An aspartate flanked by two leucines sat in a loop at the heart of the binding site on the target, an RNA polymerase alpha subunit C-terminal domain-containing protein from an uncultured Caudovirales phage. The binder was an antibody Fv. Every structure and binding effect was predicted by computer, not measured.

Target sequence: MKKITEKEYQNALSICLAYQVQIENEISSINKSSNQILLIDLLGNGEFSPRFFNSLCQKLDLVTLFDLFQLNRKQILGIRGCGKYTLYEFDKLKEKYK

Starting design: VH: DVQLQESGPSLVKPSQTLSLTCSVTGDSSKVRSMSWIRKFPGNRLEYMGYVFYFAPGGYNPSLKSRISITRDTSKNQYYLDLNSVTTEDTATYYCANRRMEYWGQGTLVTVSA VL: DIVLTQSPATLSVTPGNSVSLSCRASQSVSSGLHWYQQKSHESPRLLIKYATTLQSGIPSRFRGRGRGTRFRLSINSVETEDFGMYFCQQLYSNPDTFGGGTKLEIK

This is the structural model for those sequences.
Amino acid sequence: MKKITEKEYQNALSICLAYQVQIENEISSINKSSNQILLIDLLGNGEFSPRFFNSLCQKLDLVTLFDLFQLNRKQILGIRGCGKYTLYEFDKLKEKYK
Amino acid sequence: DVQLQESGPSLVKPSQTLSLTCSVTGDSSKVRSMSWIRKFPGNRLEYMGYVFYFAPGGYNPSLKSRISITRDTSKNQYYLDLNSVTTEDTATYYCANRRMEYWGQGTLVTVSA
Amino acid sequence: DIVLTQSPATLSVTPGNSVSLSCRASQSVSSGLHWYQQKSHESPRLLIKYATTLQSGIPSRFRGRGRGTRFRLSINSVETEDFGMYFCQQLYSNPDTFGGGTKLEIK
Repeated sequence: MKKITEKEYQNALSICLAYQVQIENEISSINKSSNQILLIDLLGNGEFSPRFFNSLCQKLDLVTLFDLFQLNRKQILGIRGCGKYTLYEFDKLKEKYK
Repeated sequence: DVQLQESGPSLVKPSQTLSLTCSVTGDSSKVRSMSWIRKFPGNRLEYMGYVFYFAPGGYNPSLKSRISITRDTSKNQYYLDLNSVTTEDTATYYCANRRMEYWGQGTLVTVSA
Repeated sequence: DIVLTQSPATLSVTPGNSVSLSCRASQSVSSGLHWYQQKSHESPRLLIKYATTLQSGIPSRFRGRGRGTRFRLSINSVETEDFGMYFCQQLYSNPDTFGGGTKLEIK
């Protein structure tokens, strides 16, 4: 069995503690991103048209901006009633909230 | 007229995987997502996670290592798999769409040796 | 996780009187709060969505108000069919969470 120095032991403890902090920060960051933005609030603020909300967001049961950003452009175009203007509004949101 | 119905075993042994199905009948075009919610003895409700018809969804972080929510769009069915169950997973399990307008009737699952 | 605290835990009322149920969030959920009714052996029924919007098919005696951290559900002139459990749910932050419930019972 290799002997472990006191310095190696203290370095390992420091790494373990830093990793715990990193995981806590990553979880907190995920929870504070687009998950904390309601599509109904964006509609009320005029961030997109009522048609975008009704034709895309409500038809697909979307609630948050995170939900919306799970879609890609190909999927949006595959939805009946969603076309180039819908993608324009989607792209504006993507740019504003990246 | 959309109907959601949960189906699956009512009894599961500890350490096994709990597998449930939510079937959508009627006007299935009105449901483009599925959430799973459970109610423990004592009336505590827990949101487990969700999936979209066209895209992935999200999981409750407390269940992330054990949960899988999937779908088969050709059958209008959504699935819950919960691995490594314990007696603390005994609950009534519901499916509901992400906007929470449609709910299944619920199915009681008991985890017991 | 966002904690939702419902009060009171139990509310006794005579039919015909009005009541107000409280839901407090541990941090702002904006308008992202739904209200549900659940009777024994039934699934939850959505009453109010996004704090204030009455769900289709729900009687107008139900009214929701609030934004941010403080929310209330009012029931004007309680009817015998209104007795049961009431839950709030926030959909603002993952994971969604529910309040502990208020039992509305006949006095």

Numbering runs sequentially along each chain. Binder residues are labelled VH or VL, and unlabelled residues belong to the target. In the starting design, the first lead, VH contacted that aspartate, D61, and the surface from Q58 to Q75, while VL mainly covered Q36 to D41.

## Trial 1

The edits were VH G to V at position 58 and VL Q to E at position 55, where neither original residue made steady contact. The binder carrying both was predicted to roughly match the current lead, which was retained. VH V58 only grazed F66 and VL E55 stayed clear, while gains and losses elsewhere may have cancelled.

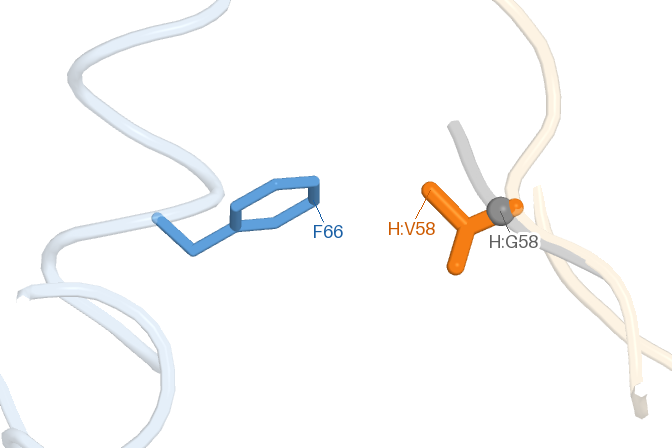
VH G to V at position 58 near F66, with the old binder laid onto the new pose (old side chain gray, new orange, target residues blue). In every panel, a dashed line is a polar contact in that particular model; only those that persist from model to model count as bonds in the text.

## Trial 2

VH F to S at position 52 and F to N at position 54 accompanied VL S to D at position 30 and S to K at position 31. The phenylalanines had lain against L60, L62, D67 and L71, and both serines had hydrogen-bonded to D41. These edits were predicted to hurt binding severely and were dropped. No reliable pose emerged; lost hydrophobic packing and an acid beside D41 were plausible causes.

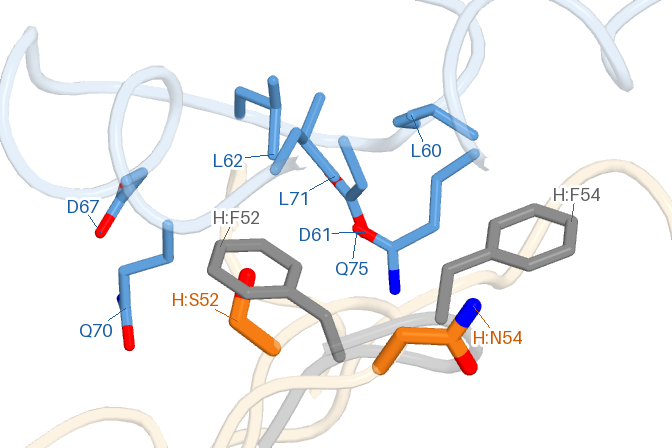
VH F to S at position 52 and F to N at position 54, near L60, L62, D67 and L71.

## Trial 3

VH received R to K at position 32 and R to G at position 99. The first arginine had contacted L60 and D61; the second had touched Q58 and formed a salt bridge with D61. Once both edits were made, binding was expected to increase, and the variant became the current lead. VH K32 still rested on L60, while VH G99 only brushed D61. The contacts did not explain the gain.

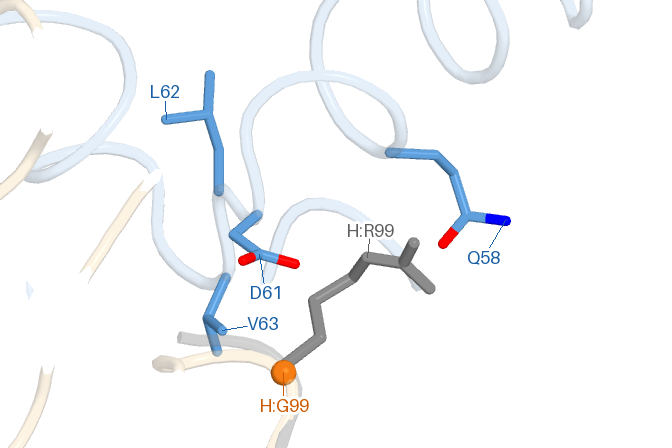
VH R to G at position 99, near Q58, D61 and V63.

## Trial 4

VH S to L at position 33 replaced a hydrogen-bond partner of D61, and VH F to L at position 54 replaced a ring lying on L60. With both included, the binder was predicted to fall far below the current lead, which stood. No dependable pose was obtained. Leucine may have crowded D61, or the ring may have been missed.

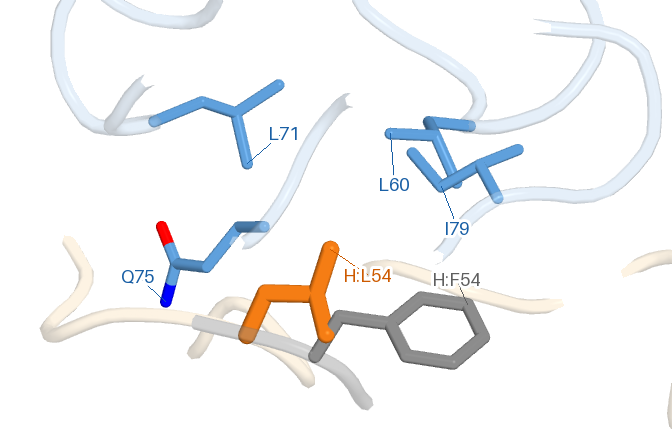
VH F to L at position 54, near L60, L71, Q75 and I79.

## Trial 5

VH F to S at position 52 removed a ring touching L62 and D67, and VL Y to G at position 92 removed one touching Q36 and L38. This binder about equalled the current lead in predicted binding and was not adopted. VH S52 made no lasting contact, but VL G92 bonded to Q36 backbone to backbone. A new backbone hydrogen bond from VH R98 to D61 may have helped offset the lost packing.

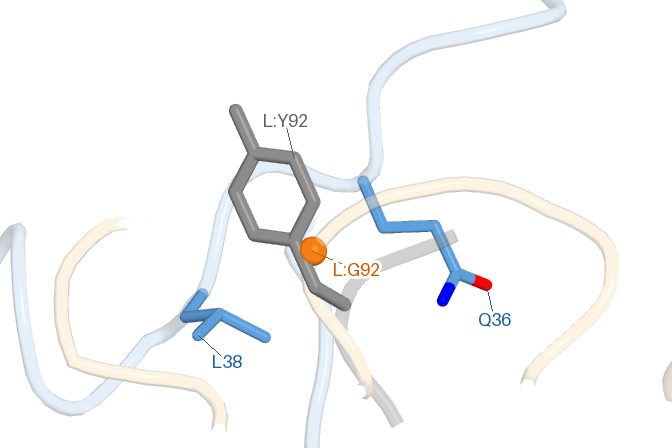
VL Y to G at position 92, near Q36 and L38.

## Trial 6

The VH edits were Y to W at position 50, which had hydrogen-bonded to D67, and F to Y at position 54, which had contacted L60 and Q75. They left predicted binding essentially unchanged, and the current lead stayed. VH W50 scarcely reached D67, whereas VH Y54 added I79, so a loss and a gain possibly balanced.

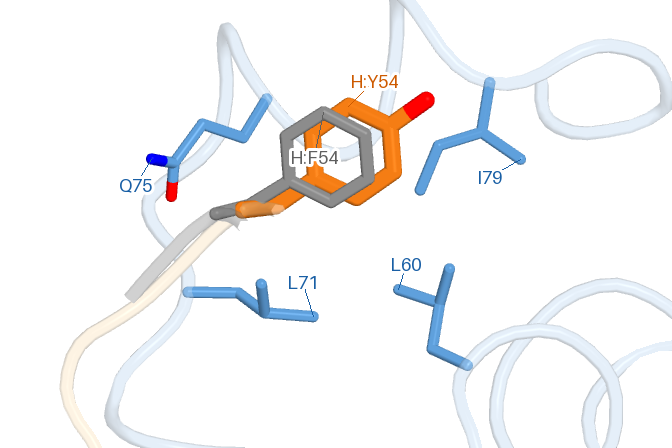
VH F to Y at position 54, near L60, Q75 and I79.

## Trial 7

VH F to L at position 54, beside L60 and Q75, was paired with VH N to F at position 97, which had hydrogen-bonded to D61. In this variant, binding was expected to decrease sharply, and it was discarded. VH L54 kept its partners and added I79, while VH F97 hardly met D61. Losing a polar partner for that carboxylate seemed the likelier cause, although neither edit was tested alone.

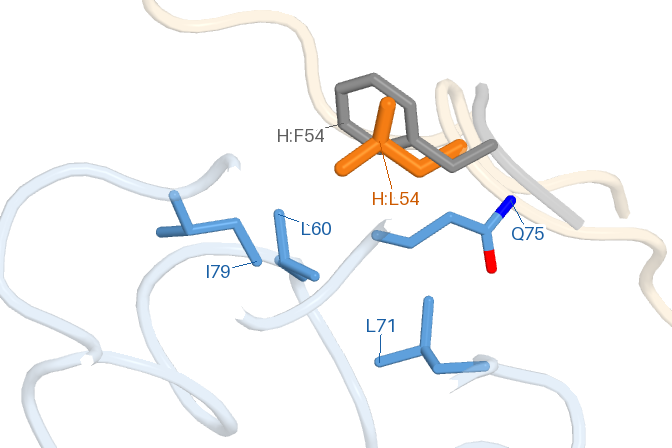
VH F to L at position 54, among L60, L71, Q75 and I79.

## Trial 8

VH G to E at position 99 altered a residue skimming D61, and VL Y to G at position 50 removed a ring from I40. As long as both were present, the binder was predicted to trail the current lead badly, so neither was kept. The pose was uncertain. Repulsion from D61 and the uncovering of I40 could each have contributed.

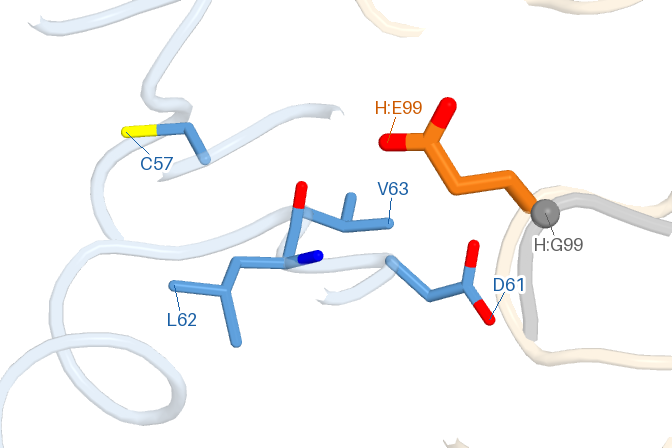
VH G to E at position 99, near C57, D61 and V63.

## Trial 9

The edits were VH S to E at position 33, previously hydrogen-bonded to D61, and VL G to Y at position 32, previously just touching L38. The resulting binder greatly underperformed the current lead in modelled binding and was set aside. It could not be placed reliably, perhaps because an acid faced D61 or because tyrosine needed more room than glycine.

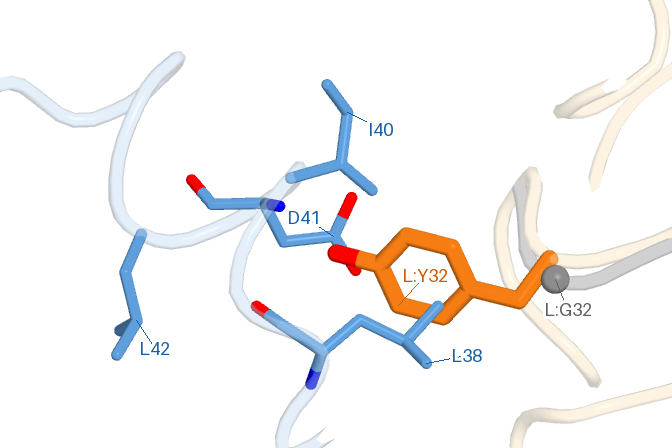
VL G to Y at position 32 near L38, I40 and D41, with the variant laid onto the earlier pose.

## Trial 10

VH A to G at position 55 removed a methyl group beside Q70, and VL Y to L at position 92 replaced the ring contacting Q36 and L38. The pair was predicted to help binding and entered the current lead. VL L92 lost the hydrogen bond to Q36 but spanned Q36, I37 and L38, a largely nonpolar stretch suited to leucine. VH G55 left Q70, which instead met VH P56 and the backbone of VH G57, suggesting that a more flexible loop had resettled. Either edit could have been responsible.

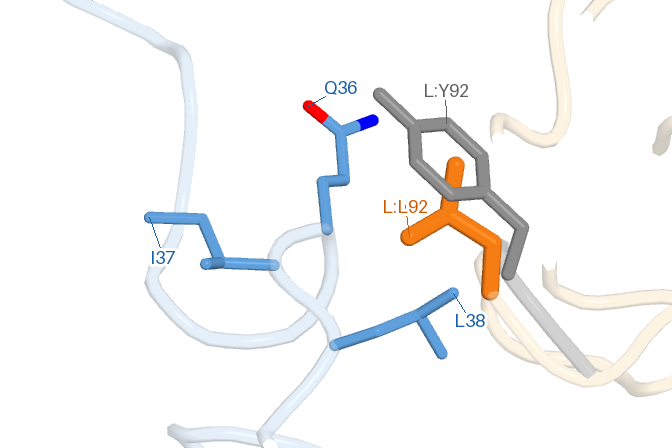
VL Y to L at position 92, near Q36, I37 and L38.

## Trial 11

VH received S to A at position 33, which had hydrogen-bonded to D61, and G to V at position 58, which had no stable contact. Once these were introduced, binding was expected to drop far below that of the current lead, which was kept. VH A33 only grazed L60 and D61. VH V58 pressed against F66, while VH P56 and VH G57 lost Q70. Valine had been tolerated in trial 1, so it may have disturbed the resettled loop specifically; the missing hydrogen bond was another candidate.

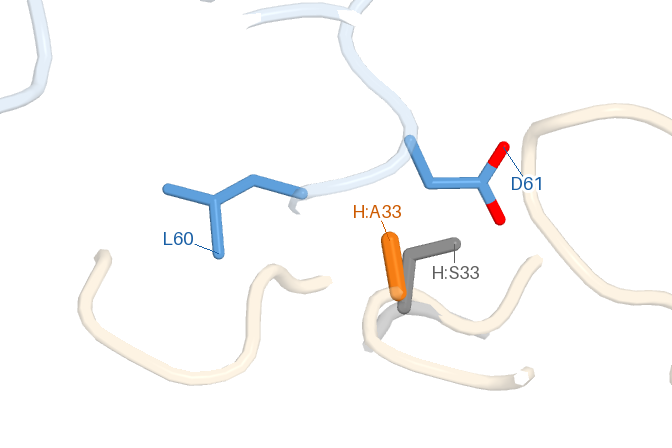
VH S to A at position 33, near L60 and D61.

## Trial 12

VH S to A at position 33, M to A at position 34 and F to L at position 52 were combined with VL S to A at position 93. VH S33 had bonded to D61, VH M34 had no steady partner, VH F52 had covered L62 and D67, and VL S93 had brushed Q36. The binder carrying all four was predicted to outperform the current lead and replaced it.

VH L52 added Q70, and VH F54 gained I79 while giving up L62 and its backbone bond to Q75. The alanines made little or no contact. Repacking of CDR-H2 was a plausible reason, though no edit was isolated. The serine's bond to D61 was evidently dispensable here.

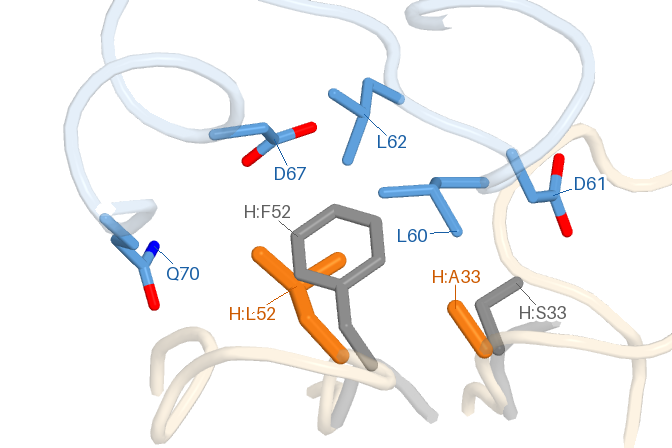
VH F to L at position 52 and S to A at position 33 near D61, L62, D67 and Q70, with the old binder laid onto the new pose.

## Trial 13

VH Y to G at position 53, G to P at position 57 and G to M at position 99 came with VL S to W at position 31. The old residues had contacted L60, Q70, D61 and D41, respectively. The set was predicted to harm binding greatly and was rejected. The pose shifted, VH G53 and VH P57 lost their partners, and D41 lost its bonds to VL positions 31 and 67. Proline cannot donate a backbone hydrogen bond, and these losses probably outweighed the new contact between VH M99 and V63.

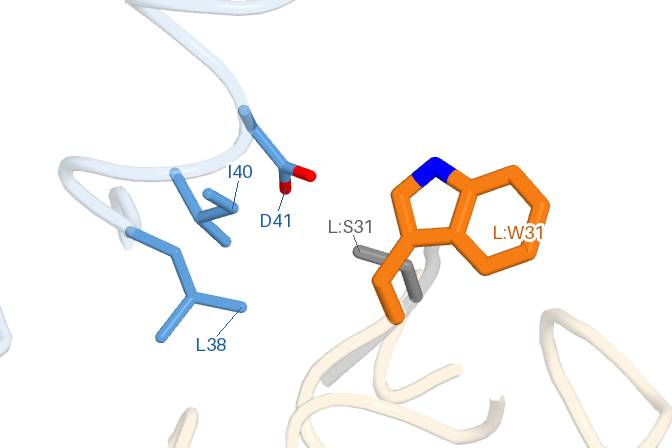
VL S to W at position 31, near L38, I40 and D41.

## Trial 14

VH Y to R at position 50 and L to M at position 52 changed residues that together engaged L62, D67 and Q70. VL G to N at position 32 and L to Y at position 92 changed those facing Q36 to L38. With these edits, binding was expected to decrease steeply, and the current lead remained. No trustworthy pose was available to explain why. Earlier leads had accommodated VL Y92, so it was unlikely to be the sole cause.

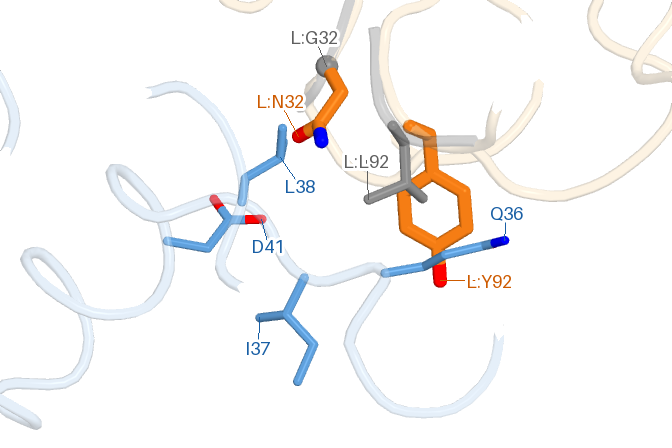
VL L to Y at position 92 and G to N at position 32 near Q36, L38 and D41, with the variant laid onto the earlier pose.

## Trial 15

The VH edits were F to Y at position 54, nestled among L60, L71, Q75 and I79, and E to Q at position 101, an acid close to D61. With both included, the binder was predicted to track the current lead closely and did not replace it. VH Y54 kept the same partners, and VH Q101 lightly touched D61. Neither the added hydroxyl nor the removed charge appeared to matter much.

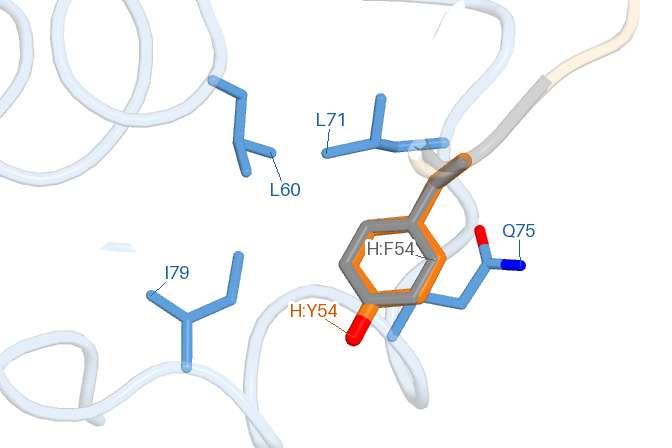
VH F to Y at position 54 near L60, L71, Q75 and I79, with the old binder laid onto the new pose.

## Trial 16

VH G to F at position 99, whose backbone had bonded to D61, accompanied VL A to I at position 93, which had skimmed Q36. This binder was predicted to underperform the current lead and was dropped. VH F99 preserved the bond and VL I93 lay against Q36, so the contacts offered no clear explanation. The extra bulk may have strained the loops.

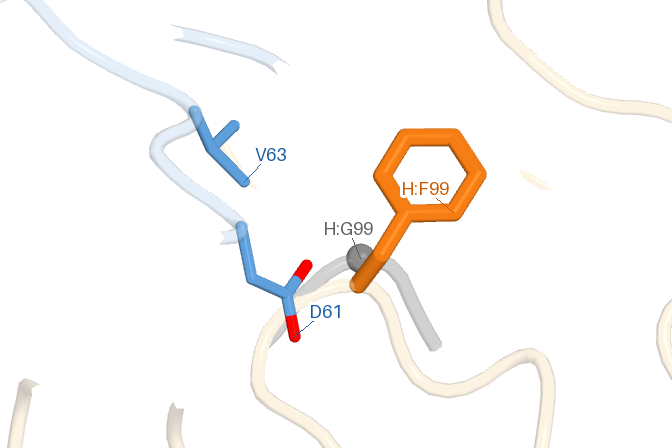
VH G to F at position 99, near D61 and V63.

## Trial 17

VL received G to Y at position 32, which had grazed L38, and L to F at position 92, which had spanned Q36 to L38. These edits were predicted to weaken binding greatly and were not kept. VL Y32 reached L38 and hydrogen-bonded to D41, and VL F92 met N35 and Q36. However, the pose moved, and D41 lost VL S30, VL S31 and VL R67. The larger rings probably displaced that polar network.

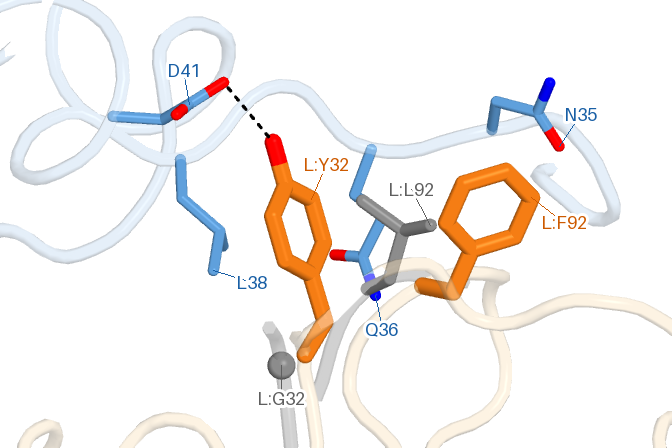
VL G to Y at position 32 and L to F at position 92 near N35, Q36, L38 and D41, with the old binder laid onto the new pose.

## The resulting design

The best design came from trial 12 and was predicted to bind far better than the start. It carried the edits of trials 3, 10 and 12: K32, A33, A34, L52, G55 and G99 in VH, and L92 and A93 in VL.

Final design: VH: DVQLQESGPSLVKPSQTLSLTCSVTGDSSKVKAASWIRKFPGNRLEYMGYVLYFGPGGYNPSLKSRISITRDTSKNQYYLDLNSVTTEDTATYYCANRGMEYWGQGTLVTVSA VL: DIVLTQSPATLSVTPGNSVSLSCRASQSVSSGLHWYQQKSHESPRLLIKYATTLQSGIPSRFRGRGRGTRFRLSINSVETEDFGMYFCQQLLANPDTFGGGTKLEIK

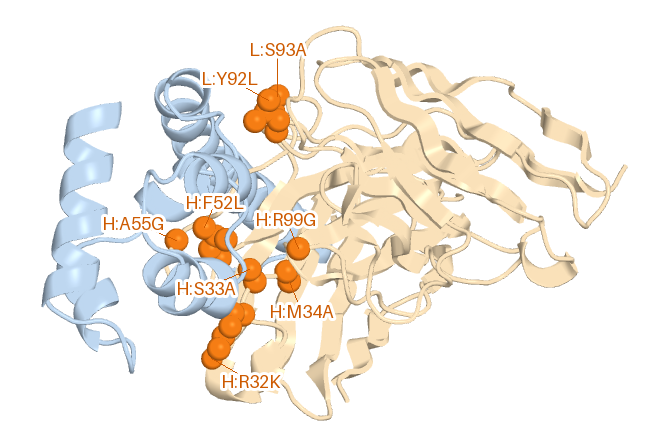
The final complex, with the target pale blue, the binder pale orange and side chains that differ from the start as orange spheres.

The predictions favored polar partners for the target's aspartates. D61 was held by VH N97 and the backbone of VH R98 and VH G99; D67 by VH Y50 and the positive charge of VH R98; and D41 by VL S30, VL S31 and VL R67. Around these, they favored nonpolar packing: phenylalanine or tyrosine at VH 54 against L60, L71 and I79, VH K32 and VH Y53 over L60, and VL Y50 on I40. Leucine suited VH 52 and VL 92, although both positions tolerated smaller residues.

The best-ranked design also kept small residues at VH 33, 55, 57, 58 and 99 and at VL 31 and 32. Because edits always came in groups, these preferences remained inferences. On that basis, the predictions favored avoiding new acids beside D61 or D41, bulk at the small positions, and extra packing gained at the cost of the polar network around D41.